Q: An arginine on one of the target's helices lies in the middle of this site. What surrounds it in the starting complex?

The target, a Dabb family protein from an Actinomycetota bacterium: MITHVVMMKLHDPADRVEAATRLRSMQGQIPELLSVEVLIDSLGRDGCFDLVLRSTHTDEHGLIGYLEHPVHQELLAWLRPRLADRAVVDAQ

The starting nanobody: QVQLVESGGGLVQAGGSLRLSCAASGSISNIQSMGWYRQAPGKQRELVAAITSGGTIIYADSVKGRFTLSRDNAKNTVYLQMNSLKPEDTAVYYCNVDSYRLYWGQGTQVTVSS

Co-folded model of the target and the binder:
Amino acid sequence: MITHVVMMKLHDPADRVEAATRLRSMQGQIPELLSVEVLIDSLGRDGCFDLVLRSTHTDEHGLIGYLEHPVHQELLAWLRPRLADRAVVDAQ
Amino acid sequence: QVQLVESGGGLVQAGGSLRLSCAASGSISNIQSMGWYRQAPGKQRELVAAITSGGTIIYADSVKGRFTLSRDNAKNTVYLQMNSLKPEDTAVYYCNVDSYRLYWGQGTQVTVSS
């Protein structure tokens, strides 16, 4: 099982609630996405990112299938222009 | 460190054409997407065209049939051929590379006069 962790920094932090809502909505729409959790930064300390996604996948093939899935790609069409930065960890 | 160098913007009359290029320098692995976004004054940055690692090209509806995205993998360069330009296409055009990290170019101005 692969755990996929993504920290996201937005150009405008006011978008974080809508971003979290859209990210959570992928649950149940992508077979390769076993689970998804999204946390929004609460403290606003300097240097912090705005939200984090944690997802799970059967294996690397499953992770790639999620990344390439049309539902994920459509979400990225909305999200990517709003992202200033992103950092990723993939762990087994 | 990855740097994106954009070129090809400028002023053009309606109906004209421009070709944008974006060259990525430095080491990039695991590219998920490369492409172009644009932002007009007072509007959100929006997708124009992007190519995924699987070779799928996605266009915004407003540019389909007029713009063509292509990629030269040997040079890590993407091109946007913009034909039949309209005043509504006026914006700053940004190159984007998505590879676990997110990279944005500095932007190139495209102005389409009526």
């Amino acid at each position: 099982m692969i755990t996929h962790v993504v920290m996201m920094k937005l150009h405008d932090p006011a978008d974080r609630v809508e971003a979290a809502t859209r990210l959570r909505s992928m649950q149940g729409q992508i077979p390769e996405l076993l689970s998804v959790e999204v946390l929004i930064d609460s403290l606003g300390r300097d240097g912090c990112f705005d939200l984090v996604l944690r997802s799970t996948h059967t294996d690397e093939h499953g992770l790639i299938g999620y990344l390439e899935h049309p539902v994920h790609q459509e979400l990225l069409a909305w999200l990517r222009p709003r992202l200033a930065d992103r950092a990723v960890v993939d762990a087994q | 460190q990855v740097q994106l160098v954009e070129s090809g913007g400028g002023l053009v009359q309606a109906g004209g054409s421009l070709r944008l290029s974006c060259a990525a320098s430095g080491s990039i692995s695991n590219i998920q997407s490369m492409g172009w976004y644009r932002q007009a004054p007072g509007k959100q940055r929006e997708l124009v065209a992007a190519i995924t690692s699987g070779g799928t090209i996605i266009y915004a509806d407003s540019v389909k049939g007029r713009f063509t995205l292509s990629r030269d993998n040997a040079k890590n360069t993407v091109y946007l051929q913009m034909n039949s330009l309209k005043p509504e296409d006026t914006a700053v055009y940004y190159c984007n590379v998505d590879s676990y990290r997110l990279y944005w170019g500095q932007g190139t101005q495209v102005t389409v006069s009526s």

A: That is the target's Arg80, met by the binder's Tyr37, Asn96 and Asp98. Numbering runs sequentially along each chain, not by an antibody scheme. All structures here are computed, as is every verdict on binding, and nothing is measured. Substituted residues are the binder's, and the partners they touch are the target's.

Q: The first trial is Arg101→Asp in CDR3. The arginine forms a salt bridge with Asp85 and a hydrogen bond to Arg86's backbone. What happens?

A: Predicted affinity rises sharply, making this the current lead. Asp101 has no steady contact, and the binder's Trp104 loses its bond to Leu83's backbone. However, the binder's Tyr37, Gln44 and Thr52 gain hydrogen bonds to Ala77's backbone, Arg82 and Glu68 respectively, suggesting a better overall seating.

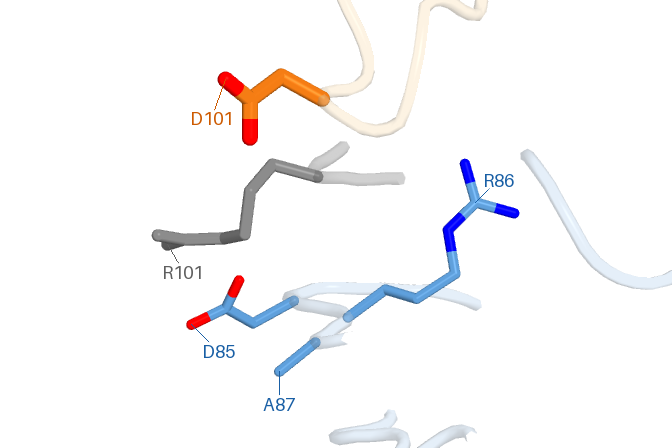
Arg101→Asp near the target's Asp85 and Arg86, with the old side chain gray, the new one orange and target residues blue. Dashes in these pictures mark polar contacts in a single prediction; the discussion ignores those that don't recur across predictions.

Q: What about Gly54→Arg in CDR2, where the backbone hydrogen-bonds to Glu68?

A: Predicted affinity falls. Arg54 forms a salt bridge with Glu68, but the binder's Thr52 loses its bond there. The exposed charge pair may not repay the disturbance.

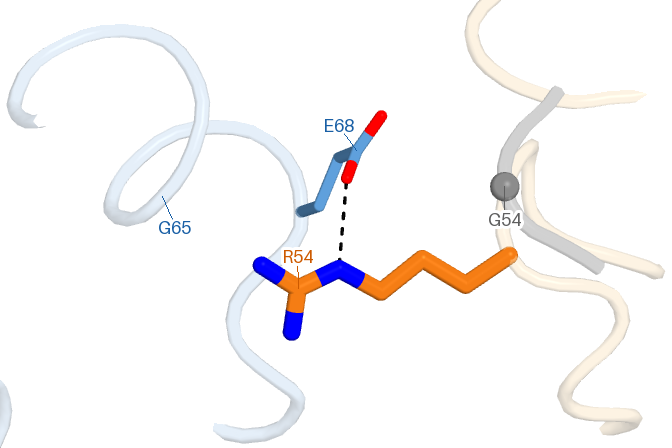
Gly54→Arg beside the target's Glu68.

Q: Next is Thr56→Arg + Ile58→Leu + Tyr100→Arg. Thr56 grazes Glu68, Ile58 rests against Gln73 and Glu74, and Tyr100 touches Val88 while bonding through its backbone to Arg86.

A: Predicted affinity rises, and all three carry forward. Arg56 lies against Pro70, Leu58 keeps isoleucine's partners, Arg100 only brushes Arg86, and the binder's Thr52 releases Glu68. Better helix coverage may help, but the credit cannot be divided.

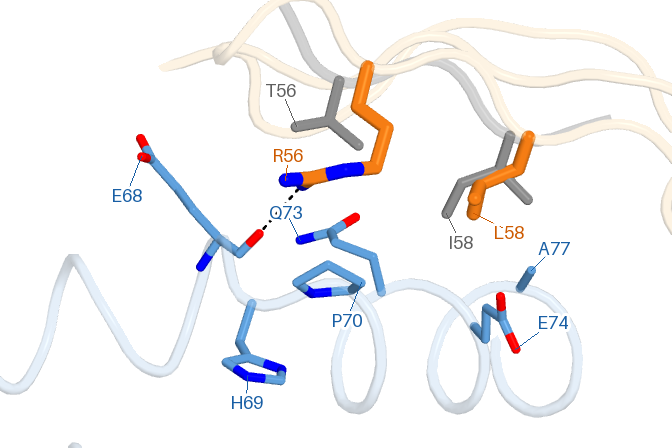
Ile58→Leu and Thr56→Arg near the target's Pro70, Gln73 and Glu74.

Q: And Leu58→Val, at that contact with Gln73 and Glu74?

A: There is a steep fall in predicted affinity. Valine hardly reaches Glu74 and seems too short to cover the helix, although the binder's Thr52 regains Glu68.

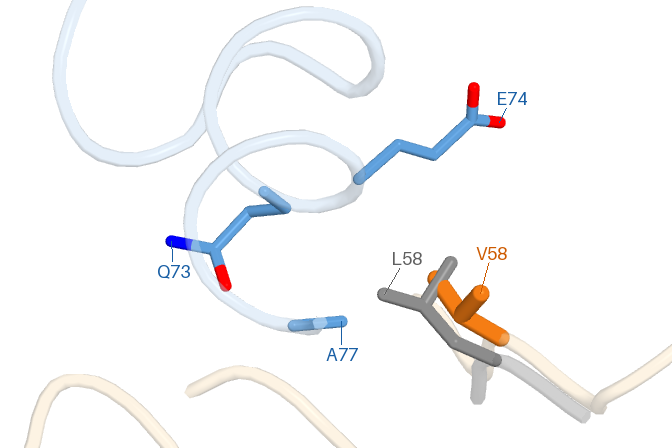
Leu58→Val facing the target's Gln73, Glu74 and Ala77.

Q: How does Gln32→Met + Ser99→Asn + Asp101→Lys fare? Gln32, in CDR1, skims Leu67, Gln73 and Leu76, while the other two skim Arg86.

A: The set becomes the current lead, as predicted affinity rises. Met32 grazes Leu76, Lys101 grazes Arg86, and Asn99 has no stable partner. The binder's Arg100 gains a backbone hydrogen bond to Arg86, so CDR3 may settle better.

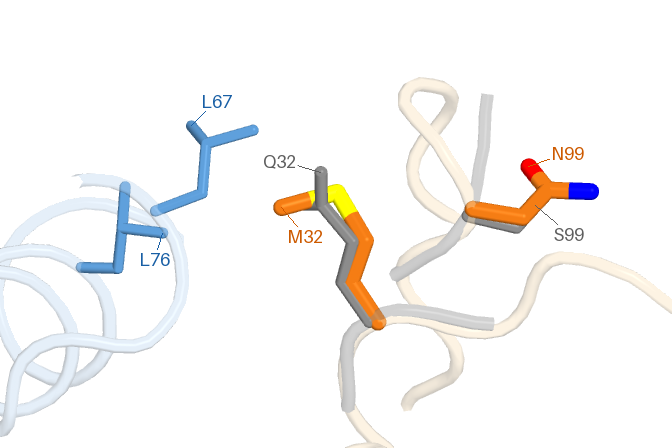
Gln32→Met and Ser99→Asn, with the target's Leu67 and Leu76.

Q: What does Leu58→Ala do to the packing against Gln73 and Glu74?

A: Predicted affinity falls a long way. Alanine keeps no lasting contact, presumably because a methyl group cannot span the gap.

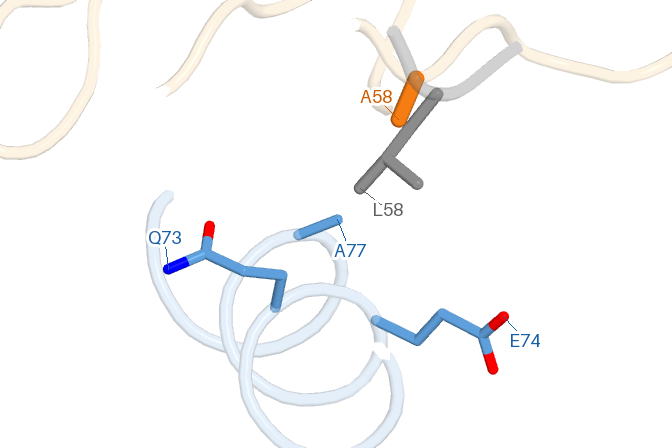
Leu58→Ala opposite the target's Gln73 and Glu74.

Q: Consider Ser33→Lys + Asp98→Tyr + Lys101→Asn. Ser33 hydrogen-bonds to Arg80, Asp98 forms salt bridges with Arg80 and Arg86, and Lys101 brushes Arg86.

A: Predicted affinity falls sharply, and no reliable complex emerges. Removing an acid and adding a positive charge beside Arg80 are both plausible causes.

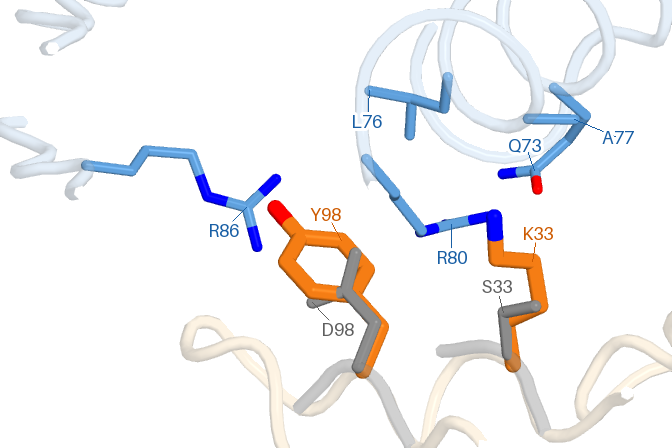
Asp98→Tyr and Ser33→Lys laid onto the earlier design's pose, near the target's Arg80 and Arg86.

Q: And Leu102→Phe, where the CDR3 leucine nestles against Arg80 and Leu83?

A: The fall in predicted affinity is large. The ring keeps those partners and adds Arg86, and the binder's Gln44 and Arg56 gain bonds to Asp15 and Glu74. Yet the binder's Leu58 leaves Gln73, so the extra bulk may shift the whole fit.

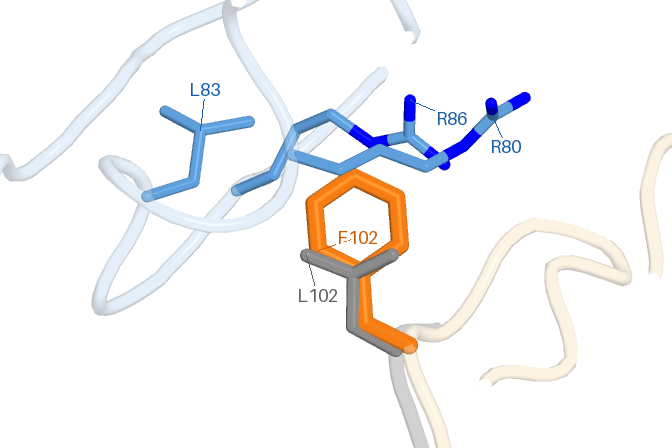
Leu102→Phe among the target's Arg80, Leu83 and Arg86.

Q: Leu58→Glu puts an acid where leucine meets Gln73 and Glu74. With what result?

A: Predicted affinity falls steeply. Glu58 still reaches Glu74, but the neighbouring negative charges probably repel.

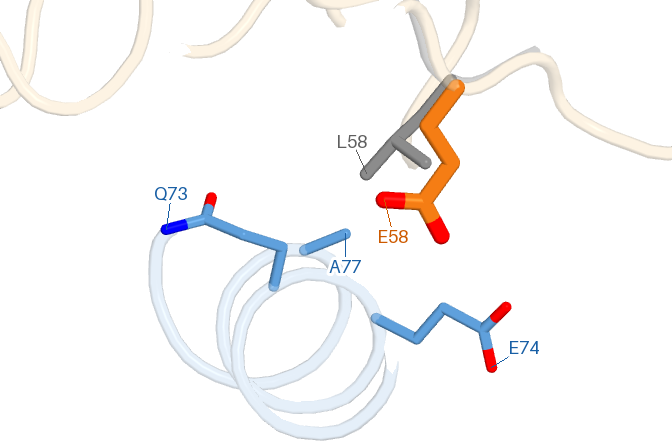
Leu58→Glu next to the target's Glu74.

Q: What follows from Thr52→Gly in CDR2, where threonine leans on Gln73?

A: Predicted affinity rises, and glycine joins the current lead. It scarcely touches Gln73, but the binder's Arg56 now settles against that residue. Removing a side chain apparently makes room for a neighbour.

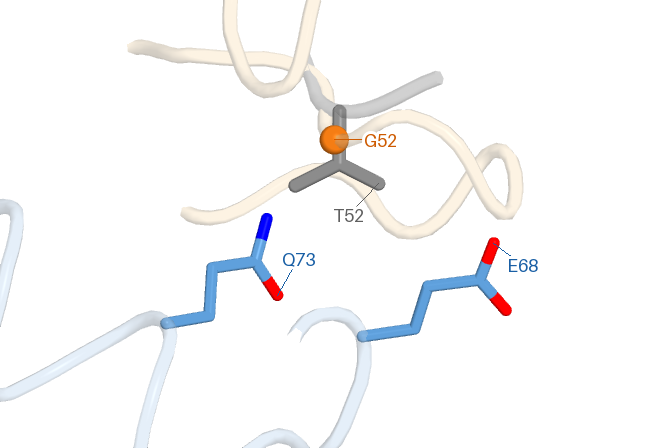
Thr52→Gly near the target's Glu68 and Gln73.

Q: Then comes Gly52→Thr + Arg56→Ile + Arg100→Tyr. Gly52 grazes Gln73. Arg56 covers Pro70 and Gln73, with a backbone hydrogen bond involving the latter. Arg100 bonds to Arg86 and now forms a salt bridge with Asp90.

A: Together they bring a fall in predicted affinity. Thr52 contacts Glu68 and Gln73, and the binder's Glu46 pairs with Arg82, but Ile56 retains only Pro70 and Tyr100 makes just glancing contacts. The arginines' lost interactions may outweigh the gains.

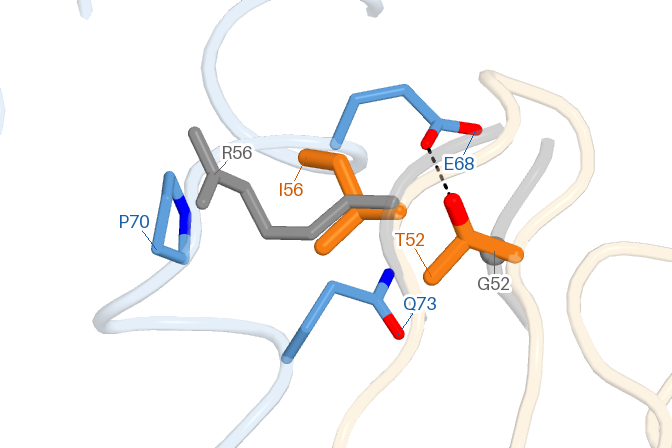
Arg56→Ile and Gly52→Thr by the target's Glu68, Pro70 and Gln73.

Q: What about Ser33→Arg alone, replacing the hydroxyl that bonds to Arg80?

A: Predicted affinity falls heavily, with no dependable binding arrangement. A long, positive side chain probably crowds and repels Arg80.

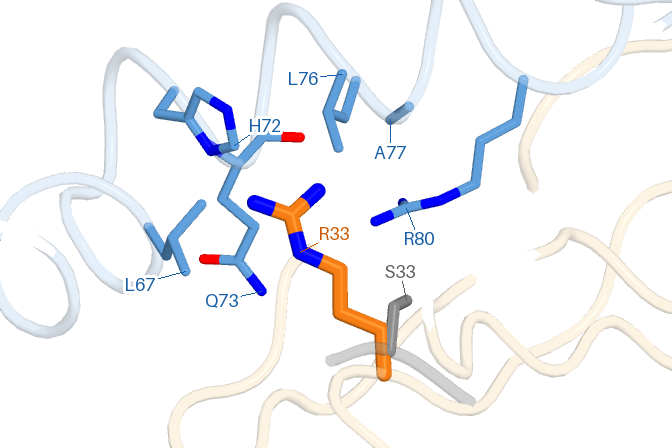
Ser33→Arg laid onto the earlier design's pose, near the target's Leu76, Ala77 and Arg80.

Q: Take Ile51→Leu + Gly52→Leu + Asp98→Leu. The first two lightly touch Gln73, and Asp98 bridges Arg80 and Arg86.

A: Again predicted affinity falls sharply, and the binder's placement is uncertain. Leucine cannot replace the salt bridges, though crowding at position 52 could also contribute.

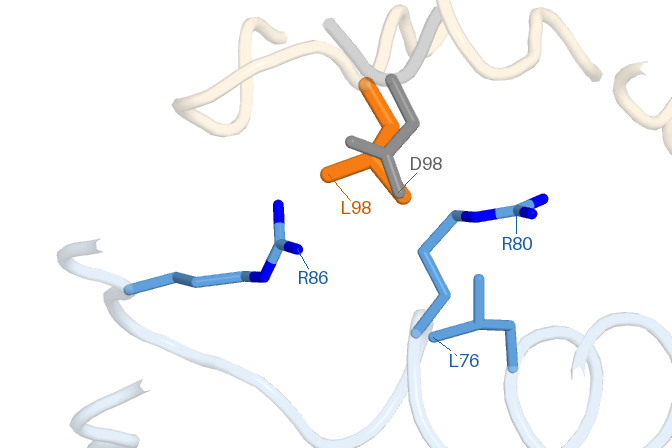
Asp98→Leu near the target's Arg80 and Arg86.

Q: And Met32→Glu, where methionine skims Leu67 and Leu76?

A: Predicted affinity holds about level, so the current lead stays. Glu32 only grazes Leu67, and this position seems too peripheral for the change to matter much.

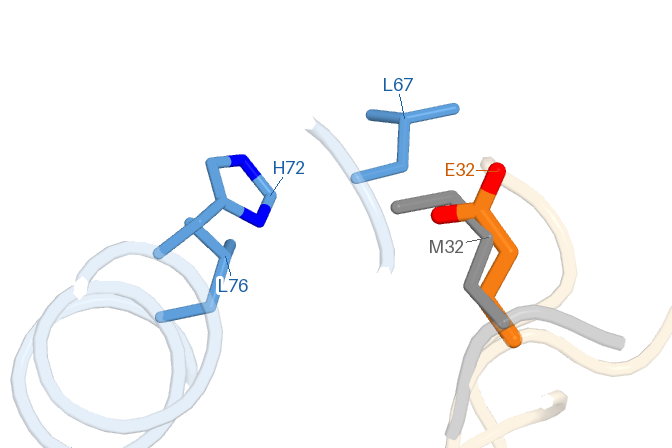
Met32→Glu near the target's Leu67 and Leu76.

Q: How about Ser33→Lys + Lys101→Tyr + Leu102→Arg? Ser33 bonds to Arg80, Lys101 brushes Arg86, and Leu102 sits against Arg80 and Leu83.

A: A large fall in predicted affinity follows, without a trustworthy pose. New positive charges on both sides of Arg80 are the likely trouble, though none is tested separately here.

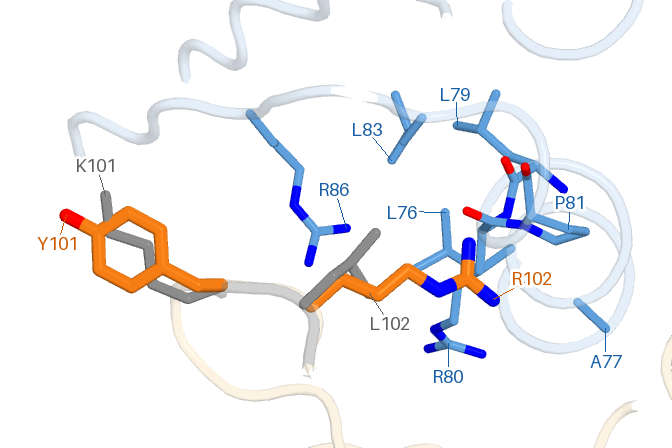
Leu102→Arg and Lys101→Tyr laid onto the earlier design's pose, near the target's Arg80, Leu83 and Arg86.

Q: What of Ile51→Val + Asn96→Leu + Asp98→Thr? Ile51 grazes Gln73, Asn96 grazes Arg80, and Asp98 pairs with Arg80 and Arg86.

A: Predicted affinity falls far, and the complex cannot be modelled confidently. Loss of the acid is the common thread with the other Asp98 variants, although it never changes alone.

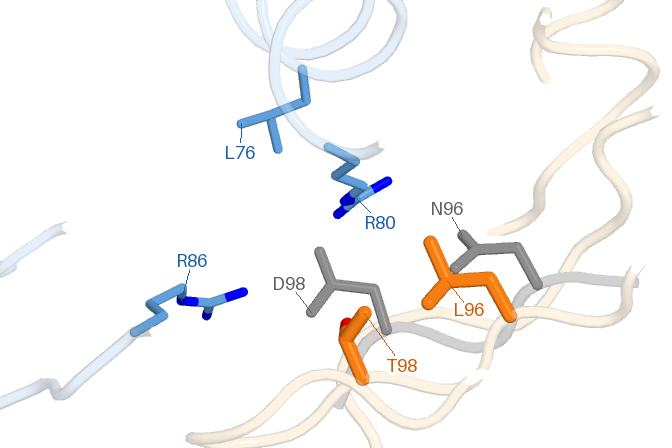
Asp98→Thr and Asn96→Leu near the target's Arg80 and Arg86.

Q: And Leu58→His, against Gln73 and Glu74?

A: Predicted affinity falls markedly. Histidine keeps both partners and the binder's Met32 gains packing with Leu67, but the binder's Tyr37 loses its bond to Ala77's backbone. The contacts only partly explain this, and a flat, polar ring may fit less well than leucine.

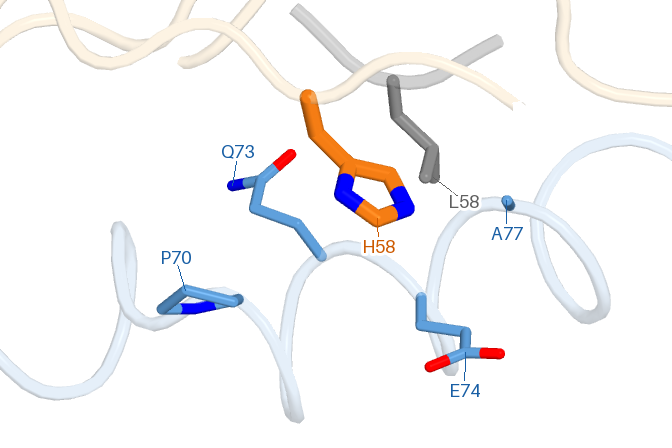
Leu58→His against the target's Gln73 and Glu74.

Q: Which design is best overall?

A: The one from the Thr52→Gly trial, with a confidently modelled interface and predicted affinity far above the start. It carries Gln32→Met + Thr52→Gly + Thr56→Arg + Ile58→Leu + Ser99→Asn + Tyr100→Arg + Arg101→Lys.

Its sequence: QVQLVESGGGLVQAGGSLRLSCAASGSISNIMSMGWYRQAPGKQRELVAAIGSGGRILYADSVKGRFTLSRDNAKNTVYLQMNSLKPEDTAVYYCNVDNRKLYWGQGTQVTVSS

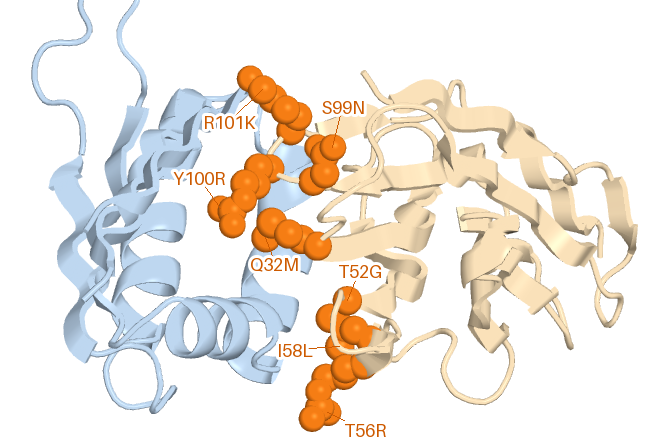
The final complex, with the target pale blue, the binder pale orange and side chains that differ from the start as orange spheres.

Q: What does this target want from a binder?

A: Around the target's Arg80, the predictions favor a small hydrogen-bonding serine at binder position 33, leucine at 102, and an aspartate at 98 that also reaches the target's Arg86. The framework's Tyr37 and Trp104 cover the target's Arg80 and Pro81.

Along the target's Pro70, Gln73 and Glu74, they favor leucine at binder position 58 and arginine at 56, with glycine at 52 leaving room. Glycine at 54 keeps a backbone bond to the target's Glu68, and arginine at 100 can pair with the target's Asp90.

They disfavor bulk or positive charge beside the target's Arg80, combinations that remove the binder's Asp98, and short, acidic or histidine side chains at 58. An added salt bridge is no guarantee of better predicted binding when it disturbs neighbouring contacts.